# A Minibinder on the Helices and Strands of an RNA-Binding Protein

The surface covered by this binder joined helices, strands and loops, with nonpolar side chains lying among charged ones. It belonged to an RNP-1 like RNA-binding protein from Trichlorobacter. All structures and binding effects described here were computed, not measured.

Target sequence: MAKELYVGHLPYEATADDLRRMFSVAGTVTSVHIITDPATGKSKGCGYVRMADEAQLHEAIECLDGALMENRVITVSIANPQKAQTKPLTRGAGNTQPGSRRARARQKQ

Starting minibinder, 78 residues: GDDEDAYFRRQAEELLREIRRRARAADFSEEEIRDFLRRLRRILEDAGPGDEWLLDVLRHVADRELARAKRRLARAAQ

A model of the two together, with the target as the first chain:
Amino acid sequence: MAKELYVGHLPYEATADDLRRMFSVAGTVTSVHIITDPATGKSKGCGYVRMADEAQLHEAIECLDGALMENRVITVSIANPQKAQTKPLTRGAGNTQPGSRRARARQKQ
Amino acid sequence: GDDEDAYFRRQAEELLREIRRRARAADFSEEEIRDFLRRLRRILEDAGPGDEWLLDVLRHVADRELARAKRRLARAAQ
Repeated sequence: MAKELYVGHLPYEATADDLRRMFSVAGTVTSVHIITDPATGKSKGCGYVRMADEAQLHEAIECLDGALMENRVITVSIANPQKAQTKPLTRGAGNTQPGSRRARARQKQ
Repeated sequence: GDDEDAYFRRQAEELLREIRRRARAADFSEEEIRDFLRRLRRILEDAGPGDEWLLDVLRHVADRELARAKRRLARAAQ
């Protein structure tokens, strides 16, 4: 089960403490990580927040997504650890819809 | 400085008063209002000048909570 949120569009000056205070409105924050560029150590404008349980994750999304922080509208969503990667679903979608193919040609002997 | 701190604190208190007024007008219970405001005050205890963004965030949260709770109360009354 997911317990982590992805937070995007943060001001580059946003700190882990800023996120902790902000997300405390939705419950108990168990961890916060600002994503940084390893070469420079500077923020990439996004981070991850963990909450104590799944209900608090949904509460955070419901009440914080779209909030204005220093001229930036932040985004809050579930950070899917498996994320959608386990699915290569776009590949056959376009060509497997010939709808008439099976009925087509030969409904006759 | 002290002037900036006083201004921030005044803005924070105005926000909390606005939220209380809106929640009372929406027939929230005094207990619900008190619990919500206590949470916001706790967050604001460590805030100061430079954290004006936090006031905007908390207003956004209050808007969402009031709308959601009002809808819940309306359904429960059926």

The target offered nonpolar Met22, Val25, Cys63, Leu64, Ala67 and Met69, acidic Asp18, Glu59, Glu62 and Glu70, and basic Arg21. The binder laid its third helix across most of this site and its second helix beside target Val25. Each candidate was made from the baseline, the best design so far, and compared with it.

## Candidate 1

Val57 to Leu was a predicted setback. The longer side chain kept target Met22 but exchanged Ala67 for Leu64. Nearby, binder His60 lost target Leu64, Gly66 and its hydrogen bond to the Asp65 backbone, suggesting that the added bulk disturbed a neighbour. Valine stayed.

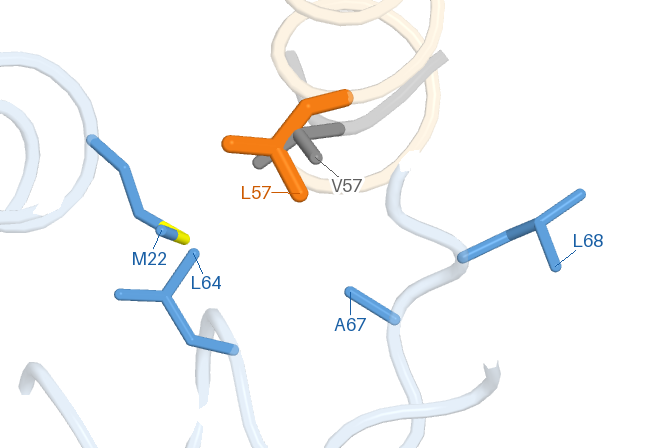
Val57 to Leu, with the old side chain gray, the new one orange, and target Met22, Leu64, Ala67 and Leu68 blue. Here and below, any dashes link polar atoms that lie close in one sampled model; the discussion ignores those that don't recur across predictions.

## Candidate 2

Carrying His60 to Leu, the binder was predicted to bind like the baseline, which was retained. Histidine had covered target Leu64, Gly66 and Ala67 and hydrogen-bonded to the Asp65 backbone; leucine reached only Ala67. A new hydrogen bond from binder Arg64 to the target Cys63 backbone may have compensated.

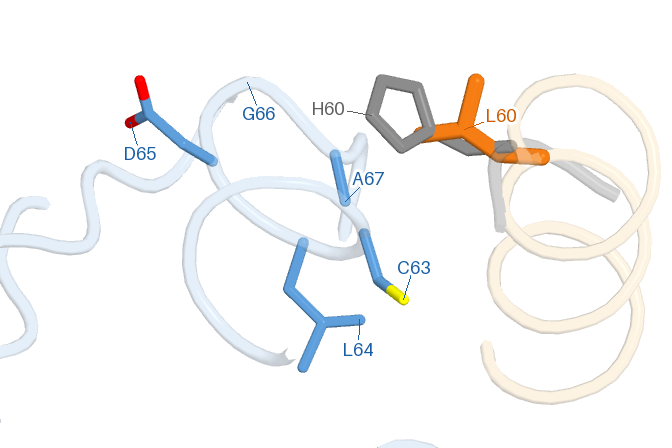
His60 to Leu beside target Cys63 through Ala67.

## Candidate 3

If Trp53 to Ala, His60 to Tyr, Glu65 to Lys and Arg68 to Tyr were made together, binding was expected to be far poorer. Ala53 gave up target Asp18, Met22 and Met69, and Tyr68 lost the salt bridge to target Glu59. These losses apparently outweighed a new bridge from Lys65 to that glutamate and the contacts preserved by Tyr60. The set was discarded.

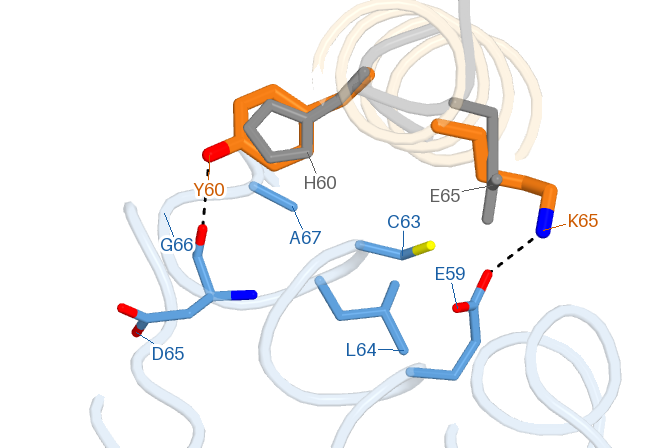
His60 to Tyr and Glu65 to Lys, with target Glu59 and Cys63 through Ala67.

## Candidate 4

Predicted binding with Ile43 to Val improved, and this candidate became the baseline. Isoleucine had rested against target Arg21, Ser24 and Val25; valine, one carbon smaller, kept only Val25. Other contacts also fell away, so the contacts did not explain the gain.

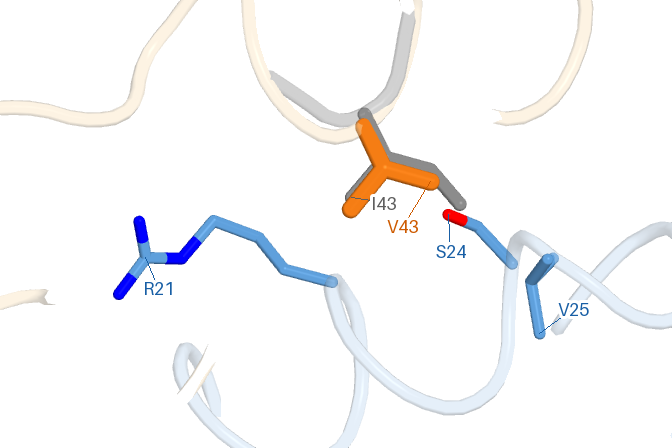
Ile43 to Val near target Arg21, Ser24 and Val25, with the old binder laid onto the new pose.

## Candidate 5

Asp56 to Gly with Glu65 to Gln amounted to a neutral change in predicted binding. Gln65 replaced a like-charge approach to target Glu59 with a hydrogen bond, while Gly56 lost a faint contact with target Leu68. Glycine's tendency to loosen helices may have cancelled a benefit, or neither mutation mattered much. Neither was kept.

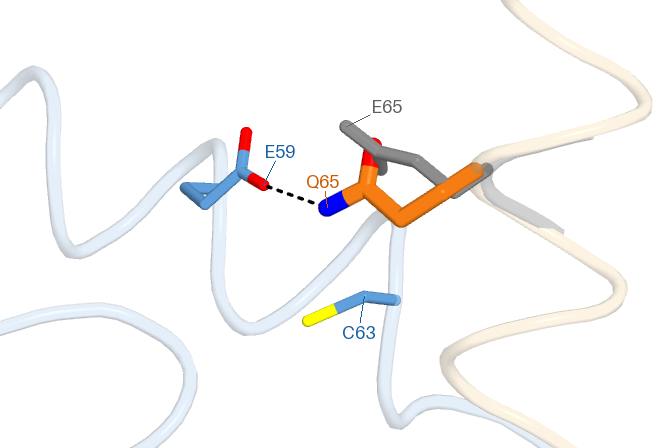
Glu65 to Gln beside target Glu59 and Cys63.

## Candidate 6

Carrying Arg39 to Met, Leu40 to Arg, Ala47 to Val and Glu52 to Arg, the binder was predicted to bind far worse and was set aside. Met39 lost arginine's hydrogen bond to the target Val25 backbone, and the other new residues made no lasting target contact. A charge replacing Leu40 may also have disturbed the binder's own packing.

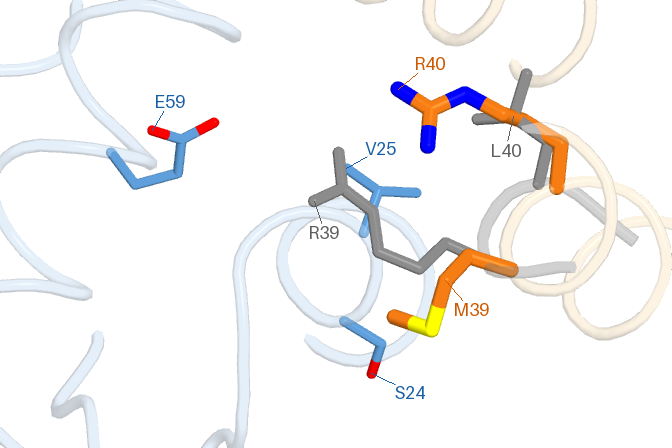
Arg39 to Met and Leu40 to Arg, with target Ser24, Val25 and Glu59.

## Candidate 7

If Val61 to Arg and Arg68 to His were combined, much poorer binding was expected. Arg61 gained a salt bridge to target Glu59, but Arg68's bridges to target Glu59 and Glu62 gave way to a histidine hydrogen bond with Glu62. Positive charge at binder position 61 seemed no substitute, though either mutation could have done the damage. Both were dropped.

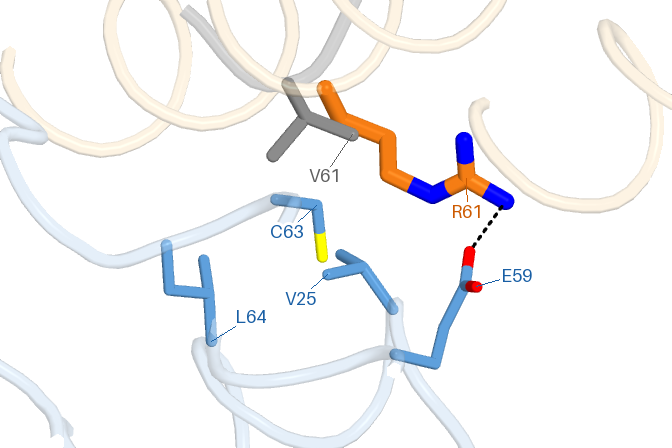
Val61 to Arg among target Val25, Glu59, Cys63 and Leu64.

## Candidate 8

Modelled binding with Val43 to Ile, Gly50 to Glu, Glu52 to Met and Arg64 to Lys worsened, so the baseline stood. Lys64 kept target Cys63 but lost hydrogen bonds to the Glu62 and Asp65 backbone. Binder Glu50 and Met52 did not engage the target. Ile43 regained target Arg21 and Ser24, yet reversed an earlier favorable mutation, which may have contributed.

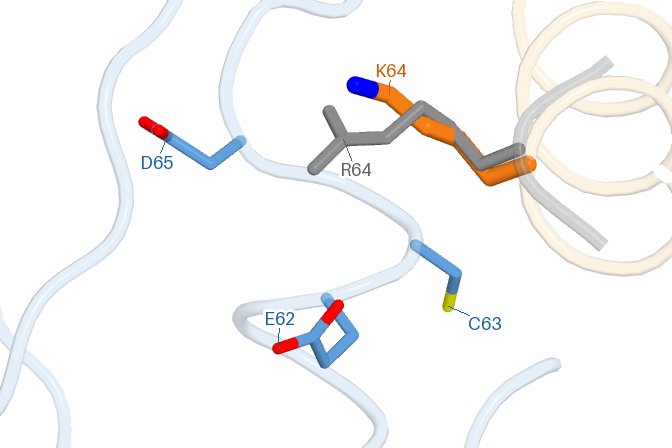
Arg64 to Lys beside target Glu62, Cys63 and Asp65.

## Candidate 9

Leu58 to Ile with Glu65 to Ile was a predicted improvement, and both entered the baseline. Ile58 settled against target Val25, which leucine had only grazed. Ile65 removed a negative charge near target Glu59 and met Cys63, while binder Val43 reached target Arg21 and Ser24. Less repulsion and closer nonpolar packing were plausible causes, though their shares were unknown.

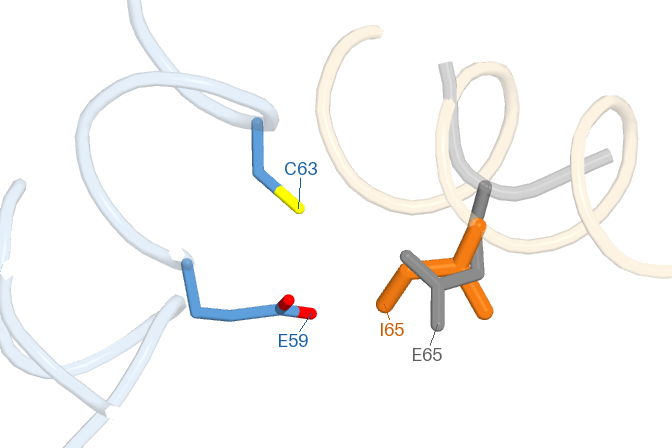
Glu65 to Ile with target Glu59 and Cys63.

## Candidate 10

Carrying Leu54 to Arg, the binder bound worse than the baseline in the prediction. Leucine had lain against target Arg21; arginine brought a like charge beside it, and binder Val43 lost target Arg21 and Ser24. Repulsion was the likely cause, and leucine stayed.

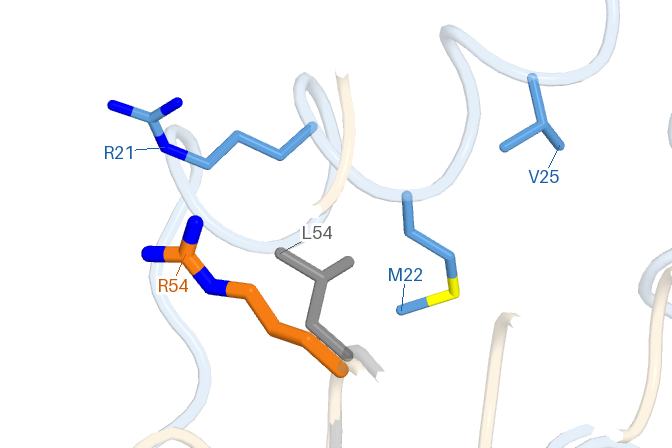
Leu54 to Arg near target Arg21, Met22 and Val25.

## Candidate 11

If Gly50 to Pro and Arg68 to Ile were introduced, binding was expected to be far weaker. Ile68 still touched target Glu62 but could not form arginine's salt bridges to Glu59 and Glu62. Pro50 lost a slight contact with target Glu70 and may have reshaped its loop, so the lost charge was not the only suspect. The pair was rejected.

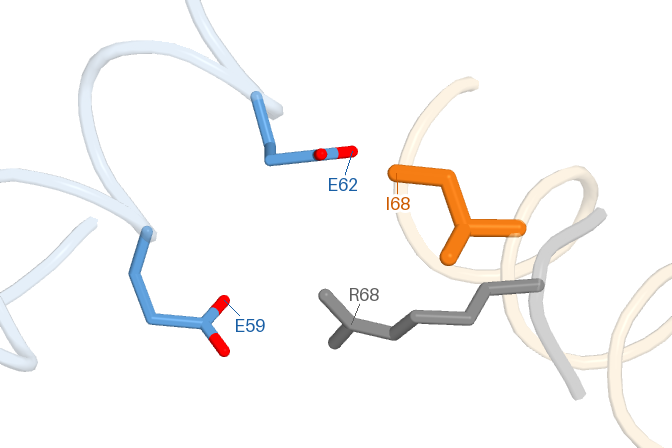
Arg68 to Ile opposite target Glu59 and Glu62.

## Candidate 12

Computed binding with Phe28 to Val, Val61 to Ala, Arg64 to Lys and Leu66 to Val improved, and all were carried forward. Ala61 kept target Cys63 while releasing Val25 and Leu64. Lys64 lay against target Glu62 and Cys63 without arginine's backbone hydrogen bonds, and binder Arg71 gained a salt bridge to target Glu62. Binder positions 28 and 66 stayed off the interface. Smaller side chains perhaps let the helix settle differently, but no mutation could be credited alone.

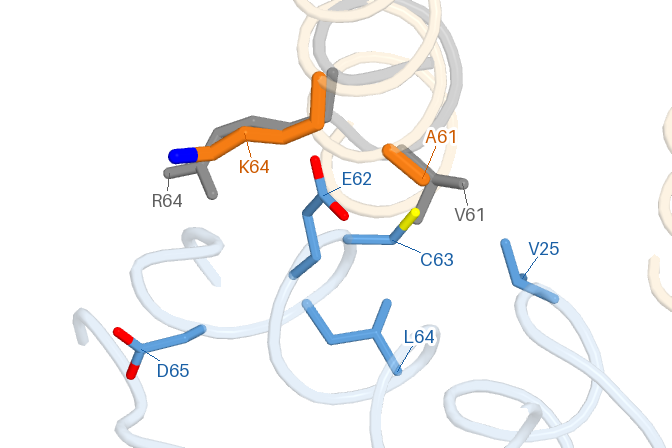
Arg64 to Lys and Val61 to Ala, with target Val25 and Glu62 through Asp65.

## Candidate 13

Together, Phe36 to Ala, Val43 to Ala, Ile65 to Tyr and Arg68 to Phe were a large predicted setback and were not adopted. The alanines gave up close contact around target Val25, Tyr65 left target Cys63, and Phe68 lost target Glu59 and Glu62. Nonpolar packing and charge pairing probably both contributed to the decline.

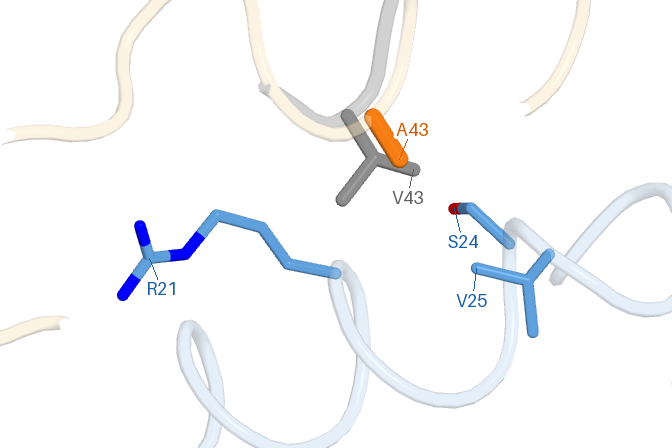
Val43 to Ala beside target Arg21, Ser24 and Val25.

## Candidate 14

Carrying Trp53 to Phe, Asp56 to Gly, His60 to Arg and Arg68 to Val, the binder was modelled as binding much worse. Phe53 fell short of target Glu70, Gly56 left target Leu68, and Arg60 lost target Leu64 and Gly66 while bonding to the Cys63 backbone. Val68 abandoned target Glu59 and Glu62, again implicating the lost arginine without isolating it. The baseline remained.

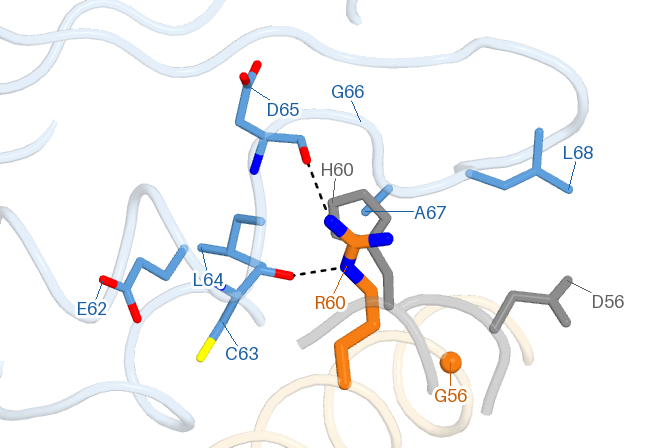
His60 to Arg and Asp56 to Gly along target Glu62 through Leu68.

## Candidate 15

If Arg39 to Gly, His60 to Phe, Lys64 to Glu and Arg68 to His were made, far poorer binding was predicted. Gly39 and His68 disengaged from the target. Phe60 covered target Cys63 through Ala67 without histidine's hydrogen bond, and Glu64 merely brushed target Glu62. Removing positive charge opposite an acidic patch probably hurt, and none was kept.

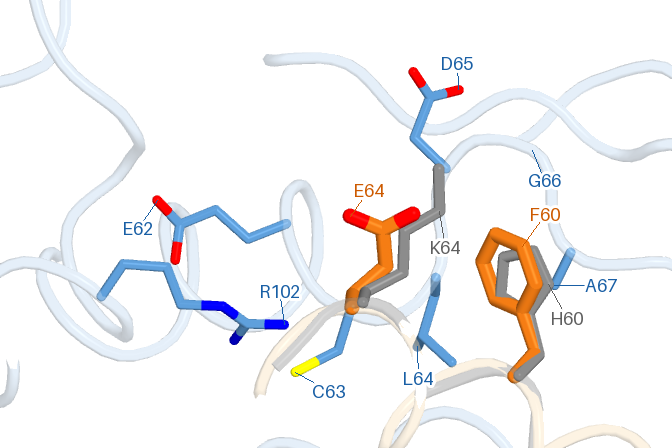
His60 to Phe and Lys64 to Glu near target Glu62 through Ala67, with the old binder laid onto the new pose.

## Candidate 16

Predicted binding with Trp53 to Asn worsened. Tryptophan had spanned target Asp18, Met22, Met69 and Glu70; asparagine kept Met69 and hydrogen-bonded to the Glu70 backbone. A small polar group apparently could not replace the broad ring's coverage, so tryptophan stayed.

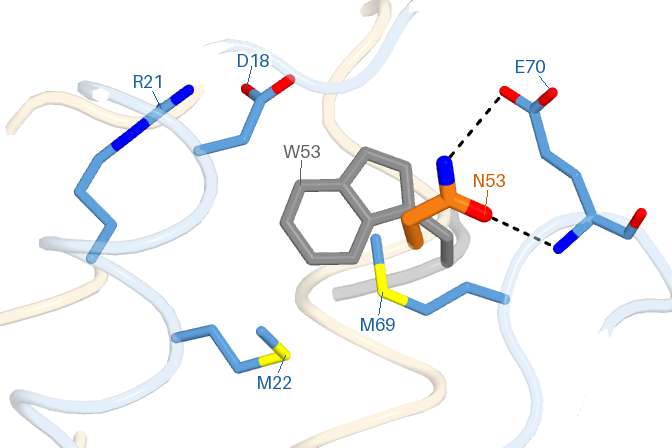
Trp53 to Asn among target Asp18, Arg21, Met22, Met69 and Glu70.

## Candidate 17

Arg71 to Met was computed to be a neutral change and was not retained. The salt bridge to target Glu62 disappeared without replacement. It seemed dispensable, perhaps because binder Lys64 and Arg68 already lay against that glutamate.

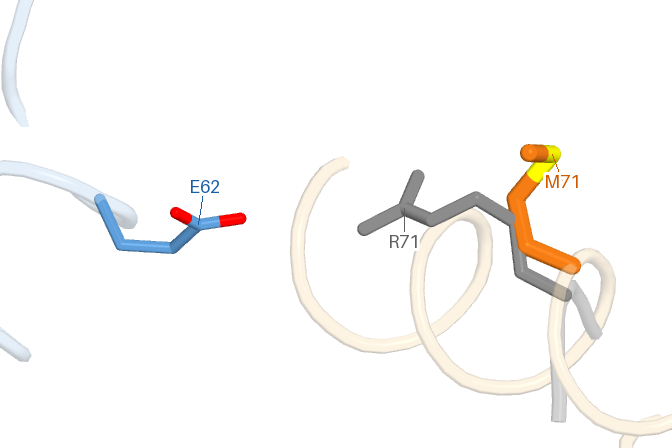
Arg71 to Met near target Glu62.

## Candidate 18

Carrying Val43 to Ile, the binder was expected to bind like the baseline, and valine stayed. Isoleucine kept target Ser24 and Val25 but lost Arg21. Valine's earlier advantage thus appeared to depend on the surrounding sequence.

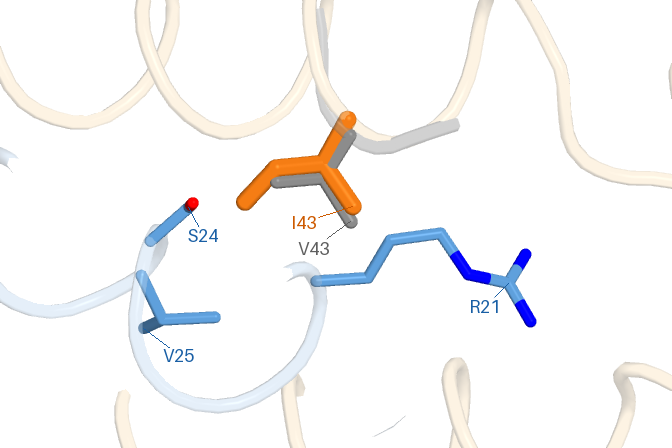
Val43 to Ile beside target Arg21, Ser24 and Val25.

## Candidate 19

Modelled binding with Asp56 to His held, leaving the baseline unchanged. Either side chain only skimmed target Leu68, consistent with a tolerant position at the rim.

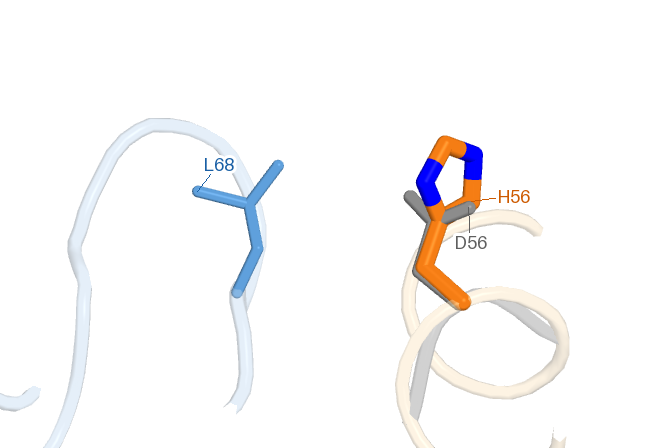
Asp56 to His beside target Leu68.

## What the target wanted from a binder

Candidate 12 was the best design overall, with far better predicted binding than the start. It combined Phe28 to Val, Ile43 to Val, Leu58 to Ile, Val61 to Ala, Arg64 to Lys, Glu65 to Ile and Leu66 to Val, and its interface was modelled with confidence.

Final sequence: GDDEDAYFRRQAEELLREIRRRARAADVSEEEIRDFLRRLRRVLEDAGPGDEWLLDVIRHAADKIVARAKRRLARAAQ

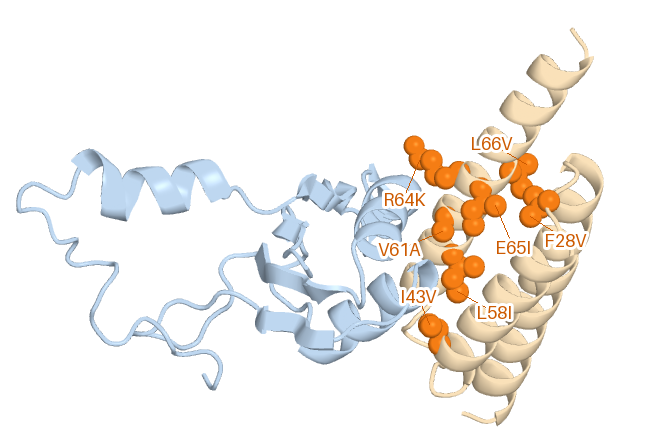
The final complex, with the target pale blue, the binder pale orange, and side chains that differ from the start as orange spheres.

The predictions favored a broad aromatic at binder position 53, with tryptophan covering target Met22 and Met69, and a compact valine at binder position 57. The best design placed Phe36, Leu40 and Val43 around target Val25, and Ala61 and Ile65 against target Cys63. Binder Arg39 and His60 hydrogen-bonded to the target backbone, although leucine could replace that histidine.

They also favored complementary charge, with binder Asp51 beside target Arg21 and binder Arg68 facing target Glu59 and Glu62. Every candidate lacking Arg68 fared far worse, though each carried other mutations too. Binder positions 56 and 71 tolerated change.

The predictions argued against a positive charge at binder position 54, a small polar residue at 53 and leucine's extra bulk at 57, and, less certainly, against an acid at 65. Additional contacts alone did not ensure better predicted binding.